The target is GlvR, an HTH-type transcriptional regulator from Thomasclavelia ramosa, shown here as what may be a single domain: MLINQLDDEIIKNLSQSELYILHYVYDHPDEVIDMSIQELAKAVAFSSATILRFCKKLNFSGFAEFKFALKQQNKEIANLKKPISSMDSITSLYDDID

The starting binder is an antibody Fv with heavy (HC) and light (LC) chains: VH: QVQLQQSGAELAKPGASVNLSCKASGYDFDRYSIHWVKQRPGQGLEWIGYIKALFDETSYNQQFKDKATLTADKSSSTAYMQLSRLTYEDSSVYYCARSNLFIKLFSRGIDVWGTGTTVTVSS VL: DVLMTQIPLSLPVSLGDQASISCRSSQNLLYYNGNNLLEWYLQKPGQSPKLLIYKGSNRFSGVPDRFSGSGSGTDFTLKISRVEAEDLGVYYCFQSLHTPLTFGSGTKLEIK

Predicted starting complex, target first:
């Protein structure tokens, strides 16, 4: 997924524009999952083509796959803050299937 | 040959301010964060904050928010820390050090440290 | 603030001994990506700190394999399999997950 695919080698290969995109996503993860590629392009002041190249450098086929990975990441962060119980764990698993 | 070169020792009076500099060489300054760390004589390390020059972004330990001001000049690859309203408790060695821009995602630690600047606050 | 508790504070050894240093965090350092955002630094007398271990167990470039980090979540250990004179100094653990970033109190490794 997003995080297990990201390492220092990928960072070295990002352009300055792509570093700005990553920074925006890093600071606004819940907002980005609800954006179109055009909305994100406007927010970061770069082209949709630049966002697509960013996604491909992170080993995603495109923006939709990138957003899915980010959405899973956000769910994992939220789950780390919850007390663990058998019911909560089961419910969280079934929510992920959706 | 990655280096962080820090400015020389500072002697200051209580109530004054000092400016410390940290010049980076051998790497692209914009691709890393610069952290500042305090060490009182014979004591441990305290994290002050970081600056990401590329994004003009700072993060501070709340304990230092009214004491330290972090800036950077991308054209000279230099980070700065101003310490204001100095007290005897501010007498310490201050280190600058670098990490990657996204420490939670791409942690490789704080891999290069400056040599430190000693600040002595004395009447 | 995340409290980083190191044990022991002072660790006298003979050269060639195994040394073990414990670091306990008041909060979980396991990030959702599976990485423990815990680092170990060595500060020799009169020198800047130097990175030894990142992500709990990864040796930084150039660090001898006699250094090993282990643990997860809140409990971490640094081991030195055979202490050499160059290993003497103060060891700090450090967490980089929770703001403010915090160091442990330090463990001084010294000759008996």
């Amino acid at each position: 997924m997003l995080i297990n695919q990201l390492d220092d080698e990928i960072i070295k290969n990002l352009s300055q524009s792509e570093l700005y995109i990553l920074h925006y996503v890093y600071d606004h993860p819940d907002e980005v999952i609800d954006m179109s590629i055009q909305e994100l392009a406007k927010a970061v002041a770069f082209s949709s083509a630049t966002i697509l190249r960013f996604c491909k450098k992170l080993n995603f086929s495109g923006f939709a796959e990138f957003k899915f990975a980010l959405k899973q990441q956000n769910k994992e962060i939220a789950n780390l803050k919850k007390p663990i119980s058998s019911m909560d764990s089961i419910t969280s698993l079934y929510d992920d299937i959706d | 040959q990655v280096q962080l070169q820090q400015s020389g020792a500072e002697l200051a009076k209580p109530g004054a301010s000092v400016n410390l500099s940290c010049k980076a060489s051998g790497y692209d300054f914009d691709r890393y964060s610069i952290h500042w760390v305090k060490q009182r004589p014979g004591q441990g390390l305290e994290w002050i904050g970081y600056i990401k020059a590329l994004f003009d972004e700072t993060s501070y330990n709340q304990q230092f928010k009214d004491k330290a001001t972090l800036t950077a000049d991308k054209s000279s690859s230099t980070a700065y820390m101003q310490l204001s309203r100095l007290t005897y408790e501010d007498s310490s060695v201050y280190y600058c050090a670098r990490s990657n821009l996204f420490i939670k995602l791409f942690s490789r630690g704080i891999d290069v440290w400056g040599t430190g600047t000693t600040v002595t606050v004395s009447s | 603030d995340v409290l980083m508790t190191q044990i022991p504070l002072s660790l006298p050894v003979s050269l060639g001994d195994q040394a073990s240093i414990s670091c306990r965090s008041s909060q979980n350092l396991l990030y959702y990506n599976g990485n423990n955002l815990l680092e170990w630094y060595l500060q020799k007398p009169g020198q800047s700190p130097k990175l030894l271990i990142y992500k709990g167990s990864n040796r930084f470039s150039g660090v001898p394999d006699r250094f090993s980090g282990s643990g997860s979540g809140t409990d971490f250990t640094l081991k030195i399999s055979r202490v050499e004179a160059e290993d003497l100094g103060v060891y700090y653990c450090f967490q980089s997950l929770h703001t403010p970033l915090t160091f442990g109190s330090g463990t001084k490794l010294e000759i008996k």

Residues are numbered sequentially along each chain, not by an antibody scheme, and those without HC or LC belong to the target. All structures here are predicted, and each outcome is read from a model's assessment of the interface rather than measured.

The site is mostly helical. HC CDR-H1 and CDR-H2 meet the stretch from I11 to H23, while CDR-H3 reaches from L6 to Y26. LC CDR-L1 touches a separate helical patch from Q73 to L80.

## Mutant 1: LC Y32M and LC N33R

Both mutations lie in CDR-L1, where LC Y32 hydrogen-bonds to Q73 and packs against Q73, E76, I77 and L80, and LC N33 grazes N4. The mutant ranks better and becomes the best design so far.

LC M32 gives up the hydrogen bond and L80 but reaches M1 and I3. LC R33 hydrogen-bonds to N4 and forms a backbone hydrogen bond with E76, while LC Y31 settles against I77. Bridging the target's N-terminus and this helix may help, though neither mutation can be credited alone.

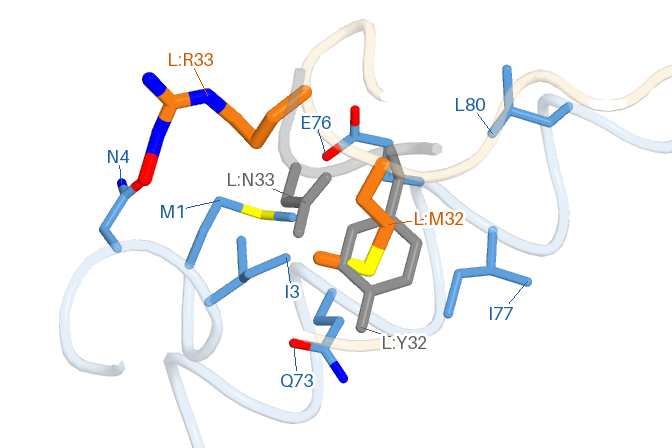
LC Y32M and LC N33R near N4, Q73 and E76, with old side chains in gray, new ones in orange and target residues in blue. These views use one predicted model apiece and draw its polar contacts as dashes; some don't hold up in repeat predictions, and the text doesn't count them.

## Mutant 2: HC F55Q and LC L30T

HC F55 in CDR-H2 lies against L19, Y20 and H23, and LC L30 in CDR-L1 rests on L80. Replacing them brings a large predicted loss.

The model cannot place this mutant with confidence, so its contacts are unknown. Both mutations put polar groups where hydrophobic ones packed, and either could be responsible.

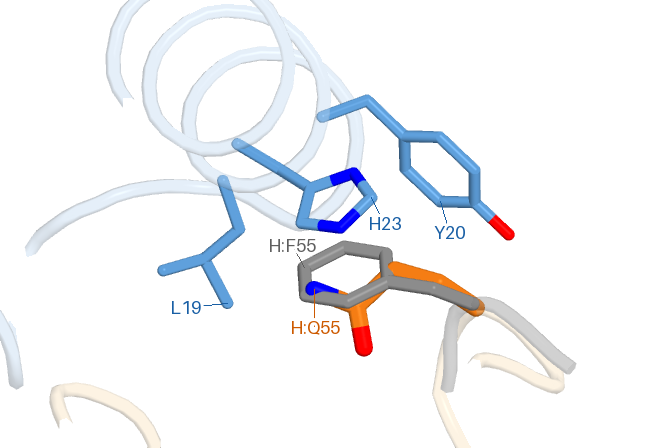
HC F55Q, laid onto the earlier pose, beside L19, Y20 and H23.

## Mutant 3: LC M32S

LC M32 touches M1, I3, Q73, E76 and I77. Serine is superior by the score, making this the best design so far.

LC S32 trades all that packing for a hydrogen bond to N4. A small polar residue may fit more easily between the two target segments, so more contact is not always better.

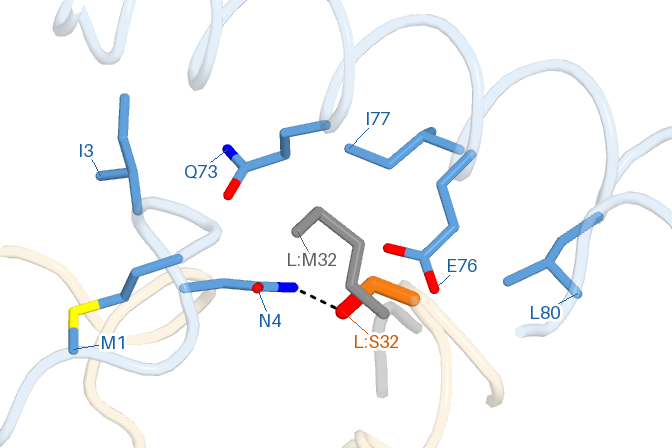
LC M32S with N4, Q73, E76 and I77 nearby.

## Mutant 4: HC R31E

HC R31 in CDR-H1 hydrogen-bonds to the backbone of I11 and L14 and packs against L19. With glutamate there, the design ranks far worse.

HC E31 only rests against K12. Arginine can donate hydrogen bonds to backbone carbonyls and glutamate cannot, which probably explains the drop.

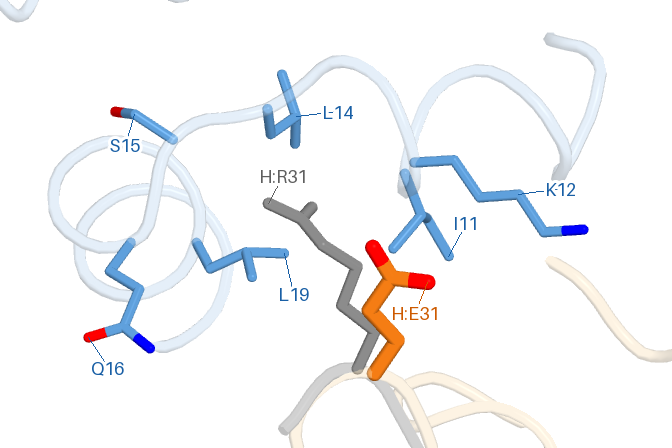
HC R31E beside I11, K12, L14 and L19.

## Mutant 5: HC L54I and LC R33G

HC L54 in CDR-H2 contacts Q16, L19 and Y20, and both it and LC R33 make backbone hydrogen bonds, to Y20 and E76 respectively. The ranking hardly moves, and neither mutation is kept.

Both hydrogen bonds survive, as bonds made through the main chain can. HC I54 packs only against L19, while LC S32 gains contacts with N4, E76 and I77 that may compensate.

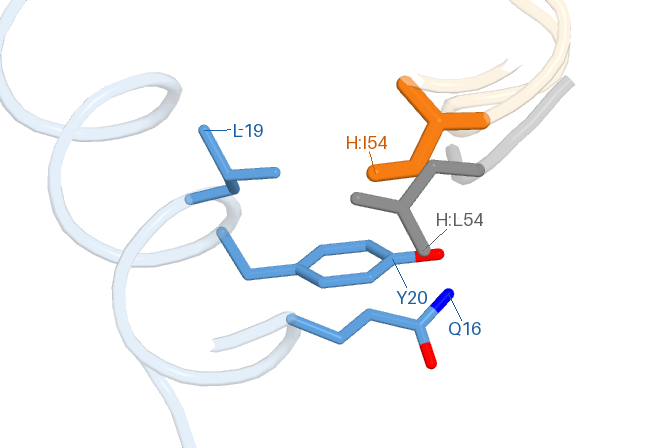
HC L54I next to Q16, L19 and Y20.

## Mutant 6: HC D30S and HC E57M

HC D30 in CDR-H1 brushes Q16, while HC E57 in CDR-H2 hydrogen-bonds to H23 and sits near the like-charged D27. The pair is markedly inferior by the score.

HC M57 packs against H23 without the hydrogen bond, HC L54 loses its packing on Y20, and HC S30 remains peripheral. The bond to H23 may matter more than relief from charge repulsion, although HC D30S could also contribute.

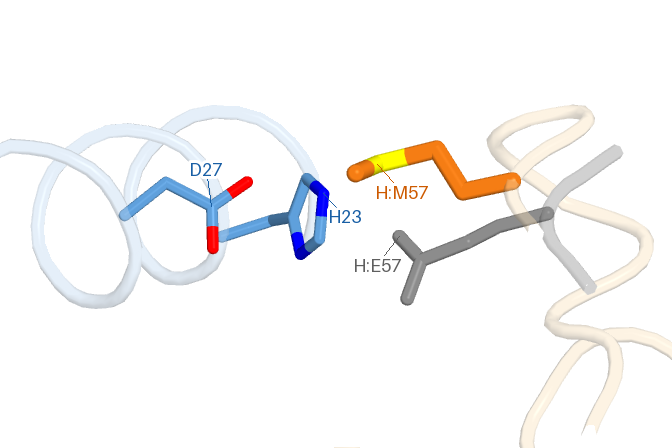
HC E57M near H23 and D27.

## Mutant 7: HC N100M and HC F102L

In CDR-H3, HC N100 skims D8 and HC F102 nestles against L22, H23 and Y26. The result is a large predicted loss.

HC M100 reaches I11, but HC L102 no longer touches Y26, and HC K104 loses its backbone hydrogen bond to that residue. The aromatic ring may hold the loop against Y26, though either mutation could have shifted it.

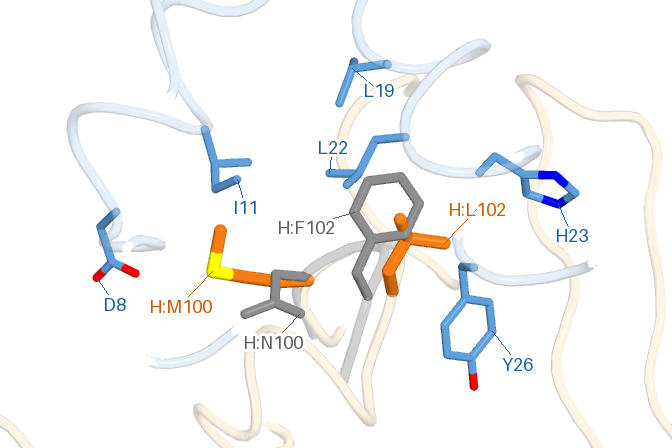
HC N100M and HC F102L among D8, I11, L22, H23 and Y26.

## Mutant 8: HC R31N and HC K104I

HC R31 bonds to the backbone of I11 and L14, while HC K104 in CDR-H3 has both packing and a backbone hydrogen bond with Y26. This mutant ranks much worse.

HC N31 merely grazes L19, and HC I104 keeps the packing but not the bond. Asparagine can donate hydrogen bonds but is probably too short to replace arginine, and the change at Y26 may add to the cost.

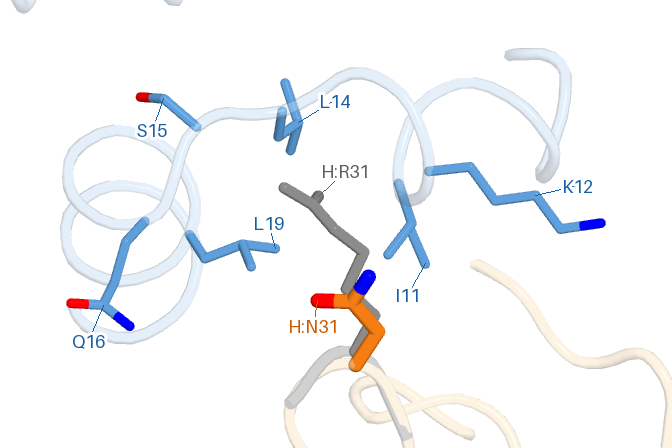
HC R31N beside I11, L14 and L19.

## Mutant 9: HC R108N and LC Y31P

HC R108 in CDR-H3 forms a salt bridge with D8, and LC Y31 in CDR-L1 leans on I77. By the score, the mutant is far inferior.

HC N108 substitutes a neutral hydrogen bond for the salt bridge. LC P31 contacts E76 and L80 instead of I77, while LC L30 leaves L80 and LC S32 loses N4. Weaker charge pairing, a reshaped CDR-L1 or both could be at fault.

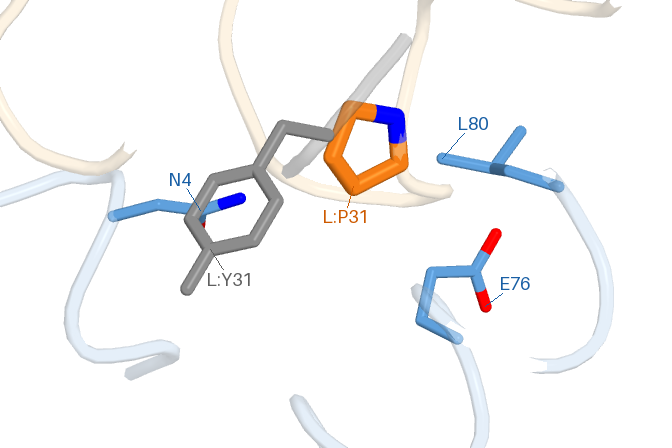
LC Y31P near N4, E76 and L80, with the old binder laid onto the new pose.

## Mutant 10: HC R31I and HC L101E

HC R31 holds the target backbone at I11 and L14, whereas HC L101 in CDR-H3 has no consistent target contact. A large predicted loss follows.

No reliable pose emerges. Isoleucine's side chain cannot donate hydrogen bonds, which fits the other replacements of HC R31, but the new charge at HC 101 might also disturb CDR-H3.

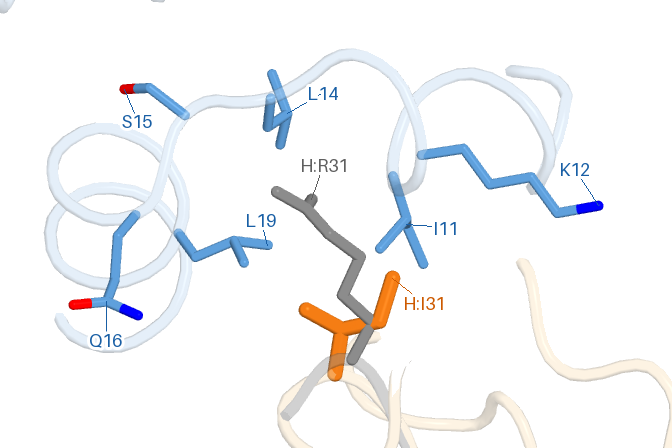
HC R31I, laid onto the earlier pose, near I11, L14 and L19.

## Mutant 11: HC I103F and LC S32R

HC I103 in CDR-H3 lightly touches Y26, and LC S32 hydrogen-bonds to N4. Enlarging both leaves the design ranking far worse.

HC F103 finds no lasting contact, LC R32 only brushes L80, and HC K104 loses its bond to Y26. Extra bulk at LC 32 may be unwelcome, consistent with serine outranking methionine, but HC I103F could equally be responsible.

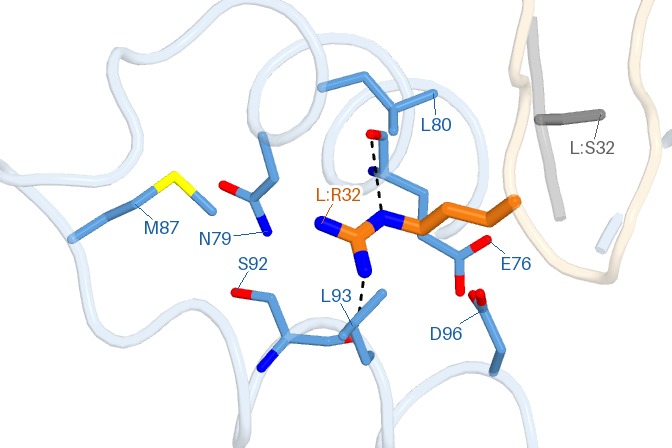
LC S32R with E76, N79 and L80 among the surrounding target residues.

## Mutant 12: HC I103L and HC F106S

HC I103 sits at the edge of Y26, while HC F106, also in CDR-H3, covers L6, D8 and I11. The score is essentially unchanged, and the pair is not retained.

HC L103 stays marginal, HC S106 makes only faint contact with D8 and I11, and HC R31 adds a bond to the K12 backbone. The phenyl ring seems dispensable, perhaps because this patch is partly polar.

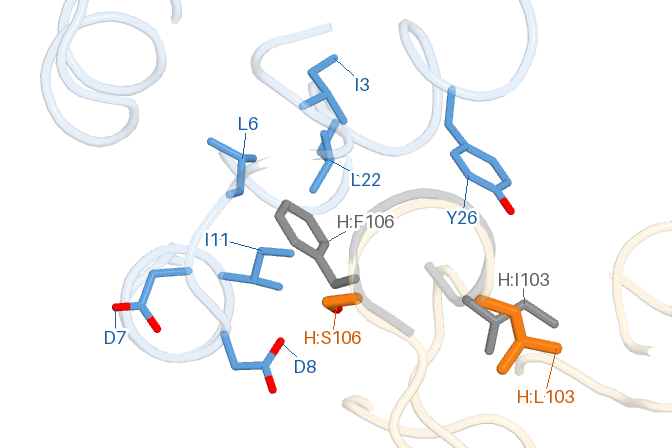
HC I103L and HC F106S near L6, D8, I11 and Y26.

## Mutant 13: LC Y31S

LC Y31 packs against I77. Serine in its place gives a large predicted loss.

LC S31 has no stable target contact, and its neighbors let go too: LC L30 of L80, and LC S32 and HC L105 of N4. This single mutation suggests that the tyrosine supports the surrounding interface, which may also help explain mutant 9.

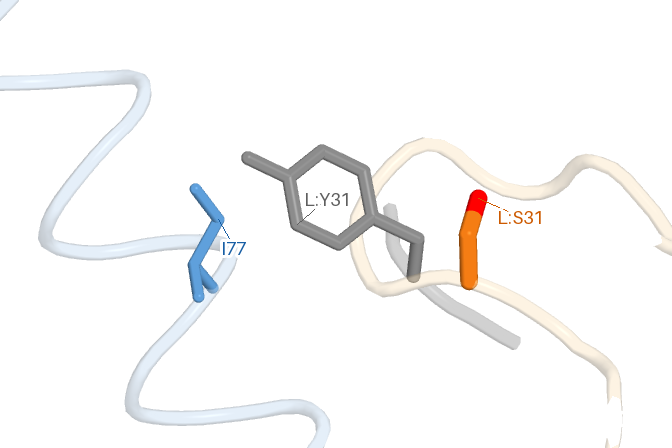
LC Y31S beside I77.

## Mutant 14: HC I103P and HC F106H

HC I103 just reaches Y26, and HC F106 lies across L6, D8 and I11. The mutant ranks better and takes over as the best design so far.

HC H106 packs against D7, D8 and I11 and hydrogen-bonds to D8 and the L6 backbone. HC P103 remains peripheral, HC F102 picks up L19, and HC R31 bonds to the K12 backbone, while LC S32 loses N4. A polar ring plausibly suits this acidic loop, and proline may stiffen CDR-H3, but their effects cannot be separated.

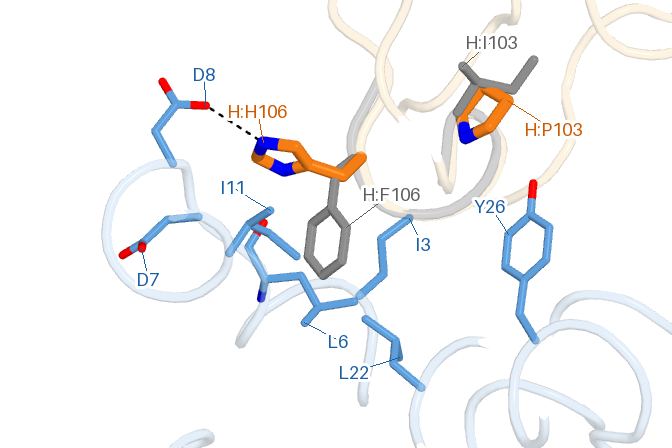
HC I103P and HC F106H near L6, D7, D8, I11 and Y26.

## Mutant 15: LC T99I

LC T99 in CDR-L3 makes no regular contact with the target. Isoleucine ranks about the same and is not adopted.

LC I99 also stays clear of the target, so its added hydrophobicity probably has nothing to act on.

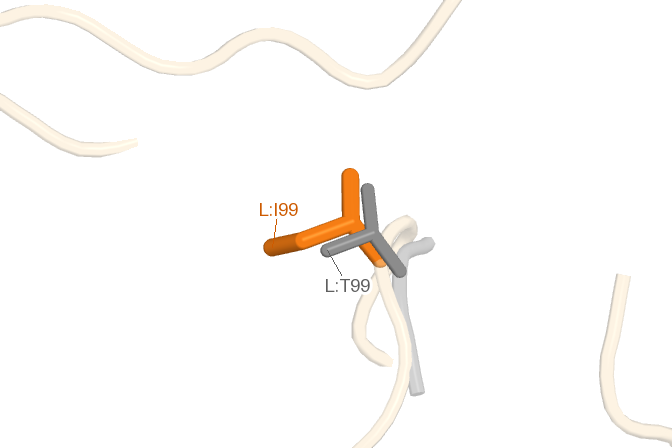
LC T99I, with no target residue close enough to draw.

## Mutant 16: LC F60A

LC F60 in CDR-L2 lies off the interface. Alanine brings neither a predicted gain nor a loss, and is not carried forward.

LC A60 makes no persistent contact either, suggesting that the ring contributes little to recognition.

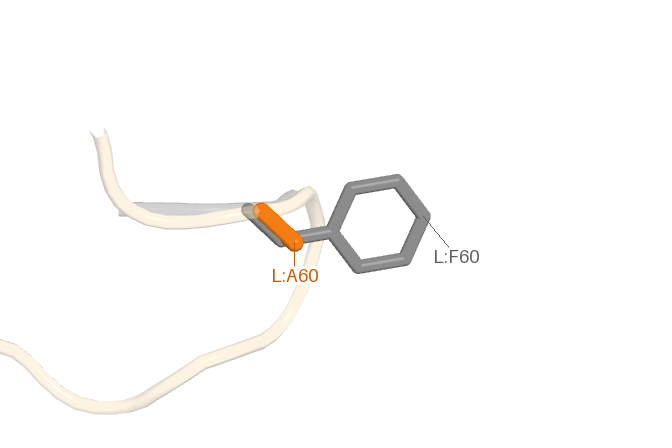
LC F60A, with no target residue within drawing range.

## What the predictions favor

Mutant 14 is the best design overall, carrying LC Y32S, LC N33R, HC I103P and HC F106H. It ranks far better than the start, and its interface is predicted with confidence.

Its sequence is: VH: QVQLQQSGAELAKPGASVNLSCKASGYDFDRYSIHWVKQRPGQGLEWIGYIKALFDETSYNQQFKDKATLTADKSSSTAYMQLSRLTYEDSSVYYCARSNLFPKLHSRGIDVWGTGTTVTVSS VL: DVLMTQIPLSLPVSLGDQASISCRSSQNLLYSRGNNLLEWYLQKPGQSPKLLIYKGSNRFSGVPDRFSGSGSGTDFTLKISRVEAEDLGVYYCFQSLHTPLTFGSGTKLEIK

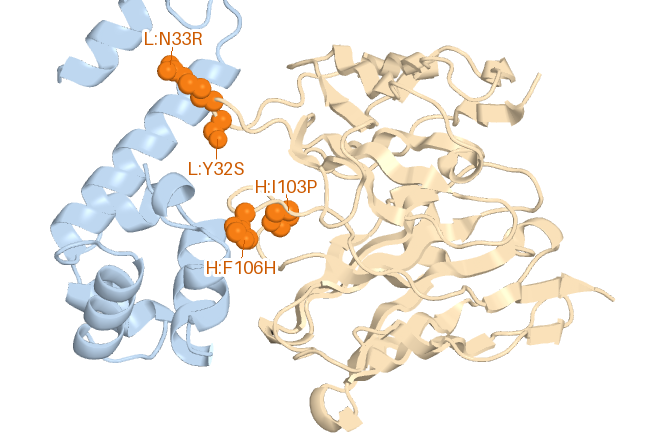
The final complex, with the target in pale blue, the binder in pale orange and the changed side chains as orange spheres.

The clearest preferences, each backed by a single mutation, are a long hydrogen-bond donor at HC R31 for the backbone of I11, K12 and L14, tyrosine at LC 31 against I77, and a small polar residue at LC 32.

Paired mutations give less certain guidance. The predictions favor hydrophobic packing from HC L54, HC F55 and HC F102 along the L19 to Y26 helix, and from LC L30 on L80, with hydrogen bonds from HC E57 to H23 and HC K104 to Y26. Acidic residues meet polar or basic partners in the best design: HC H106 and HC R108 at D8, and LC R33 in a salt bridge with E76, although glycine at LC 33 is tolerated in one pairing.

The models argue against shortening HC R31 or reversing its charge, removing the ring of LC Y31, adding bulk at LC 32, and stripping aromatic residues from the L19 to Y26 helix. The mutations tried away from the interface, at LC 60 and LC 99, make little predicted difference.